Side-chain changes in a nanobody against a putative Se/S carrier protein

The target is a putative Se/S carrier protein-like domain-containing protein from Bacillales, possibly a single domain of it: MDEELLIAFDSTQQALRAEMLLEYAGIEIDIFPTPKEITAGCAMSIQFFRGALGEVRKIVEEQSVEIRGIFREMEEGGYALIGEKEGLDE

The binder is a 118-residue nanobody that starts as: EVQLVESGGGLVQPGGSLTLSCAASGSISLFDVMAWYRQAPGKKRELVAGIVRKGLTEYMDSVKGRFTISRDNAKNSVYLQMNSLRAEDTAVYYCAALRIDRGVERYWGQGTLVTVSS

This is the structural model for those sequences.
């Protein structure tokens, strides 16, 4: 099963911009309230499947979308920031 | 609970203009985002333009420079000015409001049809 990841933002404008870019690219996303465990300036986060991580990173980087980070939910609860190389090399 | 009602759709020739209006049954100042989406036949609904509480705007690339989103908090209304219309802008346009302070609440209007045709 594919894991769901979460993008958090410090700006509602950037969250809206990310929604627009990811939807245009055809990436399946959901809007999700930012968990309290994540320190972020915007209460809006974007949820997507790990299988899209490479494409999401590419869009964020190429379009200069400002994000707090990409997070995964820990089995014991809480959220952990994922590293830029986590997932795909090449 | 808020209700959103769109108006202003219709038939227009390529190169023409339309103004869409969205009237809310309550205060739009409560929402973090007001937005216009559209759905063309056989396509997924897509976000066209959004305006956040602070007044900053975002547009999809294909409408930048042609469409302008605005709001009037005193009238509880949001507008989409559409200029230089093209056939590919043909779609049902939906007003949406998003409130995210305790959870994600998204409200949709019923839609208004815009047809761009000779």
């Amino acid at each position: 099963m594919d894991e769901e990841l979460l993008i958090a933002f410090d700006s509602t404008q950037q969250a809206l911009r990310a929604e627009m870019l990811l939807e245009y690219a055809g990436i399946e996303i959901d809007i999700f309230p930012t968990p309290k465990e994540i320190t972020a300036g915007c209460a809006m986060s974007i949820q997507f499947f790990r299988g899209a991580l490479g494409e999401v990173r590419k869009i964020v980087e190429e379009q200069s979308v400002e994000i707090r980070g990409i997070f995964r939910e820990m089995e014991e609860g809480g959220y952990a920031l994922i590293g830029e190389k986590e997932g795909l090399d090449e | 609970e808020v209700q959103l009602v769109e108006s202003g759709g219709g038939l227009v020739q390529p190169g023409g203009s339309l103004t869409l209006s969205c009237a809310a049954s309550g205060s739009i100042s409560l929402f973090d985002v007001m937005a216009w989406y559209r759905q063309a036949p056989g396509k997924k609904r897509e976000l066209v333009a959004g305006i956040v509480r602070k007044g900053l705007t975002e547009y999809m690339d294909s409408v930048k420079g042609r469409f302008t989103i605005s709001r009037d908090n005193a009238k509880n209304s949001v507008y989409l000015q559409m200029n230089s219309l093209r056939a590919e802008d043909t779609a049902v346009y939906y007003c949406a409001a998003l409130r995210i302070d305790r959870g994600v609440e998204r409200y949709w209007g019923q839609g208004t049809l815009v047809t761009v045709s000779s």

The target site has a helical part (Thr12, Gln13, Leu16, Arg17, Glu19, Met20, Glu23, Tyr24) and a strand part (Ile31, Phe32, Pro33, Met44), with Ala43 in a loop. Numbering is sequential along each chain and follows no antibody scheme. Nothing here was measured: all structures and effects on binding are computed. Every mutation is in the binder, and each mutant is compared with the parent sequence, the best design up to that point.

Binder Tyr59 grazes target Met20, and Arg106 in CDR3 forms a salt bridge with target Glu19. Does Tyr59Asn with Arg106Tyr improve binding? No, the prediction is a regression. The mutant cannot be placed reliably on the target. Losing the charge pair is a plausible cause, though either mutation could contribute.

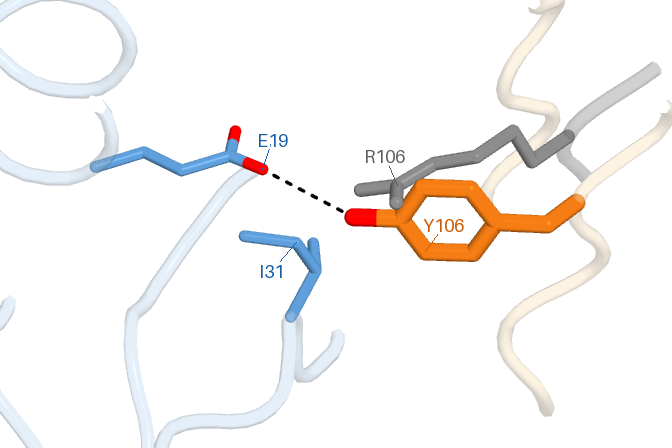
Arg106Tyr near target Glu19 and Ile31, with the old side chain gray, the new one orange and target residues blue. Here and below, any dashes link polar atoms that lie close in one sampled model; the text goes by what most predictions agree on, which may be fewer bonds.

Gly50 in CDR2 lies just within reach of target Leu16. How does binding shift, if at all, with Gly50Asp? Predicted binding hardly moves, and the parent sequence stays. Asp50 rests against that leucine in a shifted pose. The binder gains contacts with target Thr12, Met20 and Tyr24 but loses others, including its Tyr37 hydrogen bond to target Glu19, so the changes may cancel.

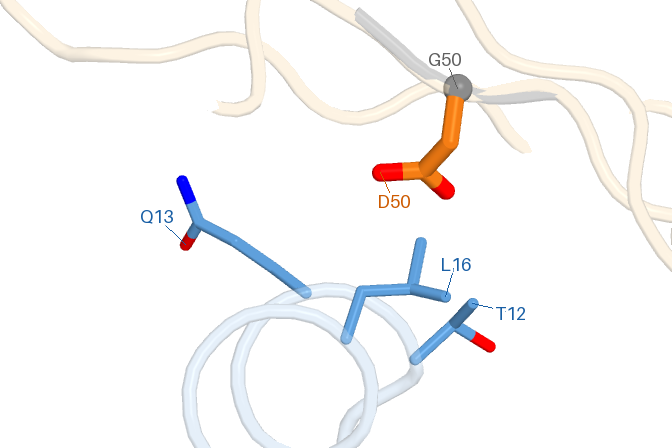
Gly50Asp near target Thr12, Gln13 and Leu16, with the old binder laid onto the new pose.

Binder Glu58 hydrogen-bonds to target Gln13 and lies against Arg17, while binder Val104 covers target Ile31, Phe32 and Pro33. Is Glu58Gln with Val104Arg likely to gain or lose affinity? It is predicted to lose affinity. No dependable complex emerges. Removing a negative charge beside an arginine could hurt, as could putting a long, charged side chain on a nonpolar patch.

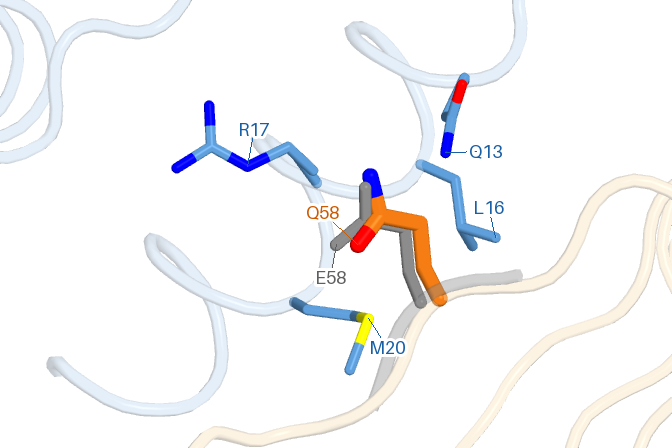
Glu58Gln near target Gln13, Leu16, Arg17 and Met20.

Val52 in CDR2 sits against target Thr12. Is the Val52Lys mutant a worse binder than the parent sequence? Yes, it is predicted to bind worse. Its placement is uncertain, but lysine may fit poorly where a compact, branched nonpolar group met the helix.

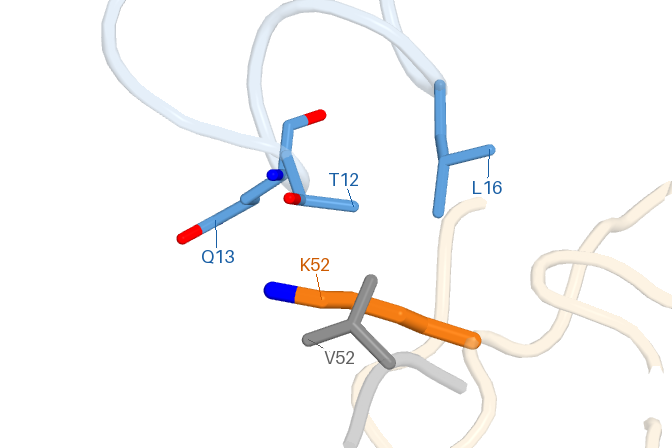
Val52Lys near target Thr12, Gln13 and Leu16.

Binder Val52 and Val104 meet target Thr12 and the Ile31 to Pro33 stretch, respectively. Is Val52Ala with Val104Thr an improvement? No, modelled binding declines. The pose is unresolved. Alanine offers less surface and threonine swaps a methyl for a hydroxyl, so either could weaken nonpolar packing.

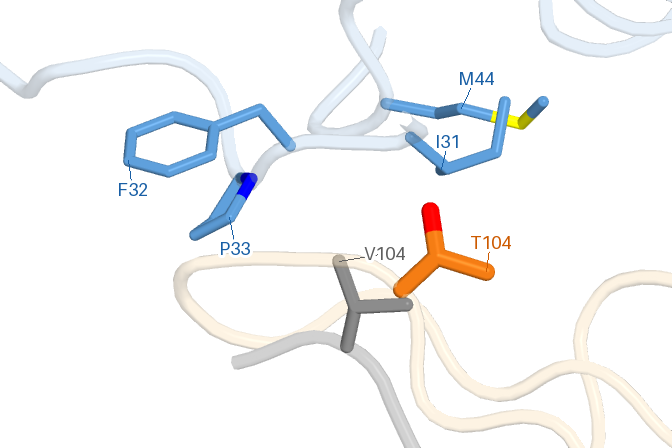
Val104Thr near target Ile31, Phe32, Pro33 and Met44, with the mutant laid onto the earlier pose.

Binder Glu58 engages target Gln13 and Arg17, and Ile100 in CDR3 contacts target Ala43 and Met44. Which way, if any, does binding move with Glu58Asp and Ile100Pro? It moves downward in the prediction. No clear binding geometry results. Aspartate may be too short for the hydrogen bond, or proline may distort CDR3.

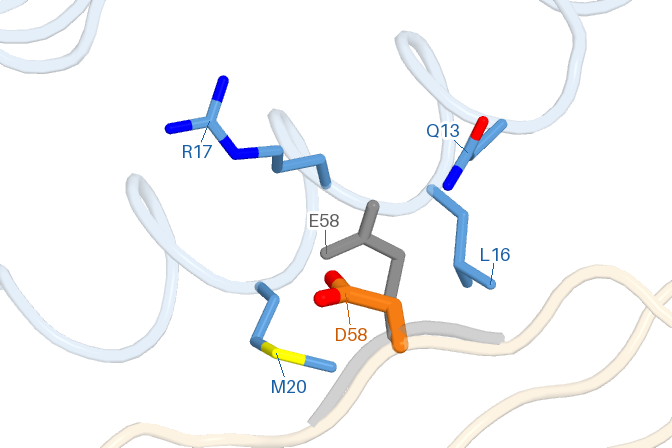
Glu58Asp near target Gln13, Leu16, Arg17 and Met20, with the mutant laid onto the earlier pose.

Binder Ile100 rests on target Ala43 and Met44, while binder Gly103 skims target Pro33. Should Ile100Val with Gly103Thr gain or lose affinity? A large gain is predicted, and this mutant becomes the parent sequence. Val100 keeps both contacts and adds target Pro33, which Thr103 still only skims. The smaller valine may seat better, or threonine may stiffen the loop; their effects cannot be separated here.

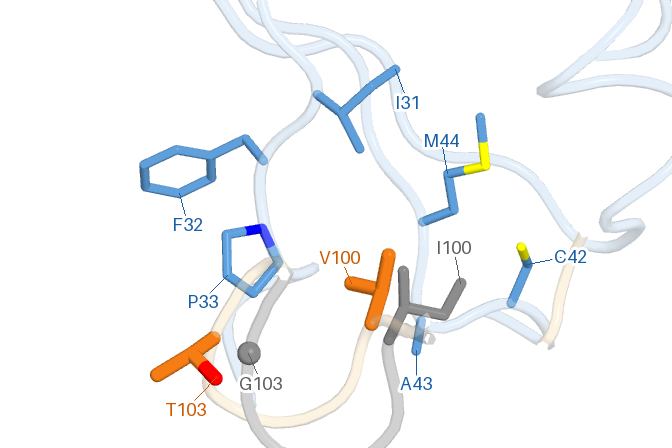
Ile100Val and Gly103Thr near target Ile31, Phe32, Pro33, Cys42, Ala43 and Met44.

Leu56 in CDR2 leans on target Gln13, and Asp101 in CDR3 brushes target Pro33. Is the binder worse after Leu56Ile and Asp101Ser? No, it is predicted to bind about the same, and the pair is not kept. Both new residues reproduce the old contacts, which may be why little changes.

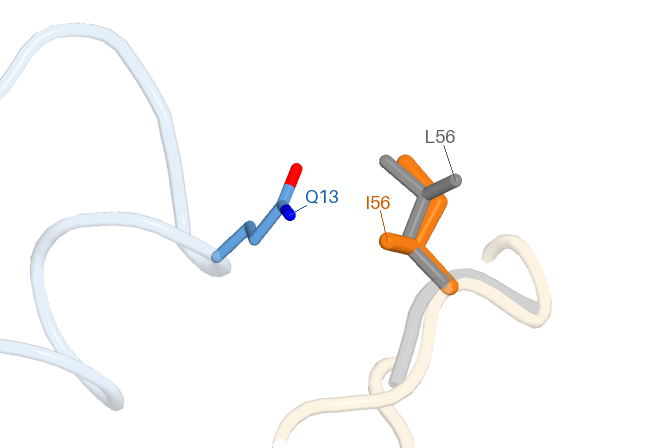
Leu56Ile near target Gln13.

Val33 in CDR1 contacts target Leu16, and binder Val104 lies across target Ile31 to Pro33. Does Val33His with Val104Phe improve binding? No, a large regression is predicted. The model finds no convincing arrangement. Both mutations put rings in place of small side chains, so crowding at either site is plausible.

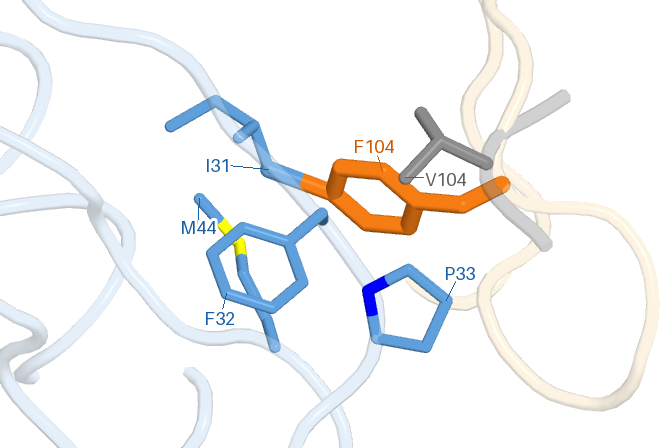
Val104Phe near target Ile31, Phe32, Pro33 and Met44.

Asp101 and Arg102 in CDR3 make only glancing contact with target Pro33. How does binding respond to Asp101Ser with Arg102Lys? Predicted binding shifts upward, and both mutations join the parent sequence. The contacts remain glancing and do not explain the gain.

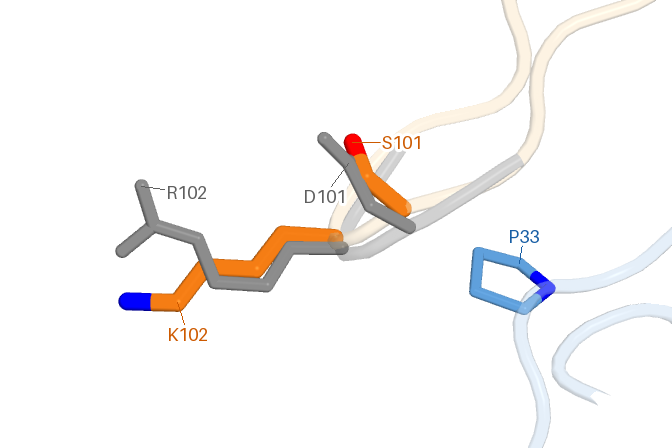
Asp101Ser and Arg102Lys near target Pro33.

Binder Glu58 meets target Gln13 and Arg17, with binder Tyr59 at the edge of target Met20. Is Glu58Ser with Tyr59Arg likely to gain or lose affinity? It is expected to lose a great deal. No trustworthy pose is found. Serine probably cannot reach the glutamate's partners, and the added positive charge may be unwelcome near target Arg17.

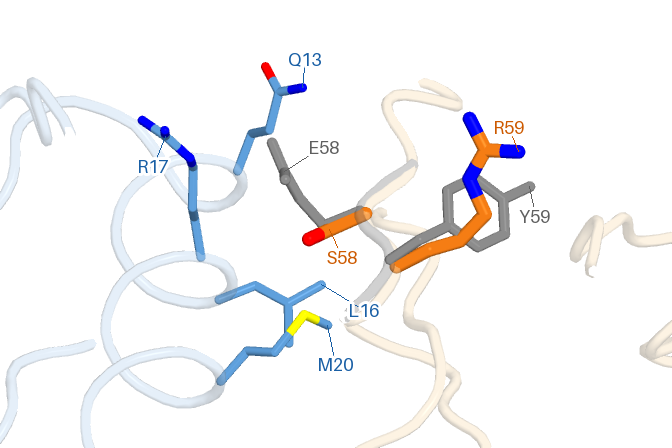
Glu58Ser and Tyr59Arg near target Gln13, Leu16, Arg17 and Met20, with the mutant laid onto the earlier pose.

Binder Gly50 makes minimal contact with target Leu16. Is the Gly50Arg mutant worse than the parent sequence? Yes, it is predicted to bind far worse. It has no well-defined position on the target. Space here seems limited: aspartate is accommodated with a shift in pose, whereas arginine is probably too long.

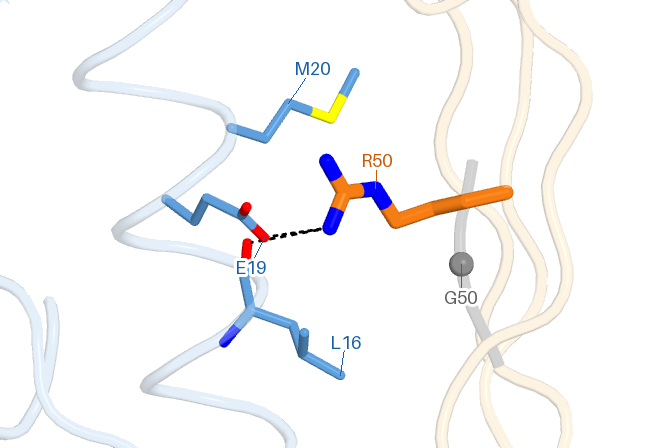
Gly50Arg near target Leu16, Glu19 and Met20.

Binder Val100 nestles against target Pro33, Ala43 and Met44, and binder Lys102 grazes that proline. Is Val100Ile with Lys102Arg an improvement? No, computed binding weakens. Ile100 keeps the valine's partners, but Arg102 now approaches the like-charged target Lys36. Binder Met60 also loses target Met20 and Tyr24, and binder Leu98 loses target Met44. Repulsion or extra bulk may unsettle the wider interface.

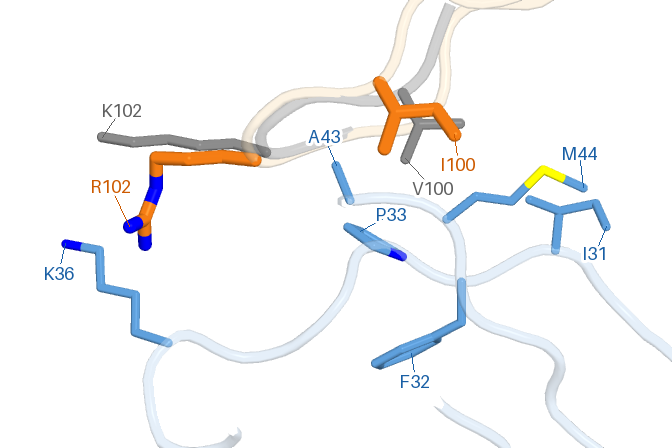
Val100Ile and Lys102Arg near target Ile31, Phe32, Pro33, Lys36, Ala43 and Met44.

Leu30 in CDR1 has no lasting contact with the target, and binder Lys102 skims target Pro33. Does binding shift with Leu30Ser and Lys102Tyr? No appreciable shift is predicted, and the parent sequence stays. Ser30 remains unengaged and Tyr102 only skims the proline, suggesting that both positions are peripheral and that lysine itself is not required.

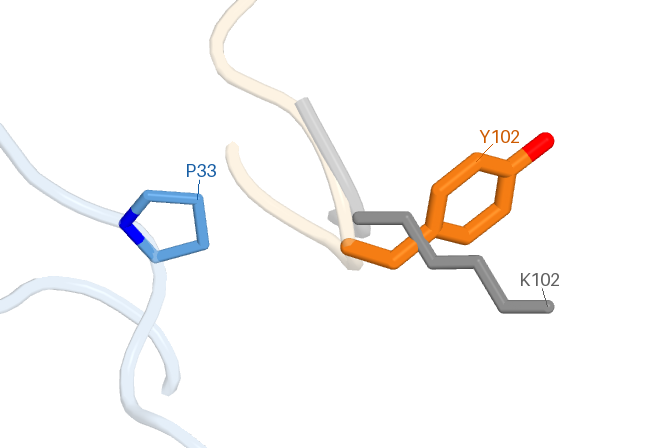
Lys102Tyr near target Pro33.

Leu98 in CDR3 presses against target Met44. Should Leu98Phe gain or lose affinity? A large loss is predicted. Phe98 leaves the methionine and scarcely reaches target Ile31. Binder Glu58 replaces binder Met60 against target Met20, and the salt bridge from binder Arg106 to target Glu19 disappears. The rigid ring probably fits poorly and disturbs its neighbors.

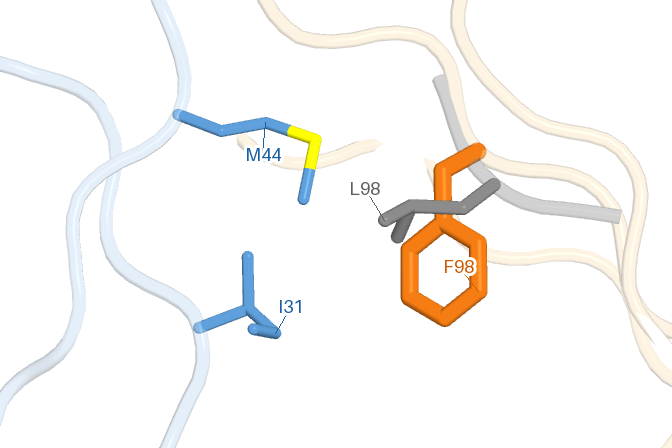
Leu98Phe near target Ile31 and Met44.

Binder Leu56 lies against target Gln13. Is the binder worse after Leu56Gly? No, it is predicted to bind better, and this becomes the parent sequence. Gly56 makes little contact with the glutamine, but binder Val52 now settles against it. Since isoleucine changed little in an earlier pair, removing bulk or freeing the backbone may be what lets CDR2 fit more closely.

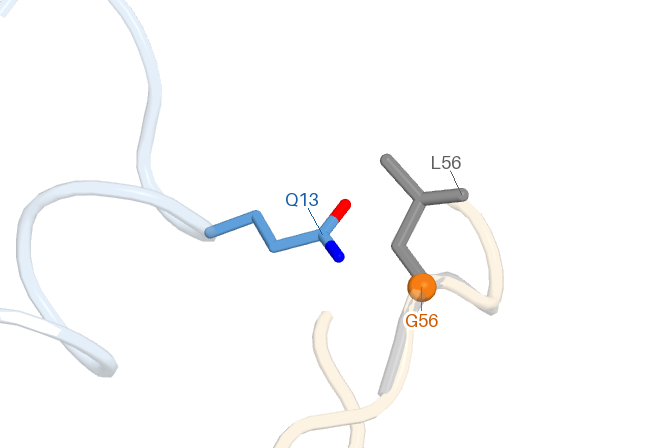
Leu56Gly near target Gln13.

Binder Arg106 pairs with target Glu19. Does Arg106Met improve binding? No, the prediction is a regression. Met106 finds no stable partner on the target. This single mutation points to the lost salt bridge as the cause, in keeping with the earlier mutant containing Arg106Tyr.

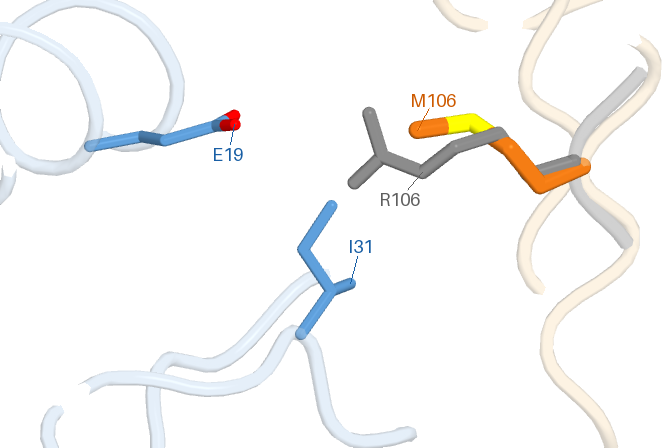
Arg106Met near target Glu19 and Ile31.

The best design of the series carries Leu56Gly, Ile100Val, Asp101Ser, Arg102Lys and Gly103Thr. It has a confidently modelled interface and is predicted to bind far better than the start: EVQLVESGGGLVQPGGSLTLSCAASGSISLFDVMAWYRQAPGKKRELVAGIVRKGGTEYMDSVKGRFTISRDNAKNSVYLQMNSLRAEDTAVYYCAALRVSKTVERYWGQGTLVTVSS

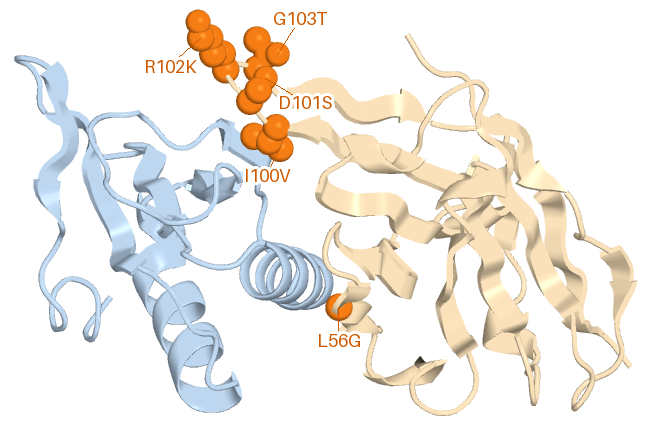
The final complex, with the target pale blue, the binder pale orange and side chains that differ from the start as orange spheres.

Against the target's helical surface, the predictions favor nonpolar packing alongside a few polar links. Binder Val33 and Leu47 cover target Leu16, binder Met60 meets target Met20 and Tyr24, and binder Val52 meets target Thr12 and Gln13. Target Glu19 takes a salt bridge from binder Arg106 and a hydrogen bond from binder Tyr37. Target Gln13 hydrogen-bonds to the binder's Thr57 backbone and to Glu58, with glycine favored nearby at binder position 56.

Against the strands, the predictions favor modest aliphatic side chains in CDR3: Leu98 on target Met44, Val100 on target Pro33, Ala43 and Met44, and Val104 across target Ile31 to Pro33. In the binder, they disfavor long positive side chains at 50 and 52, phenylalanine at 98, and loss of the charge at 106. Replacing Glu58 or Val104, or placing arginine at 102, also looks risky, although those changes were only tried alongside others.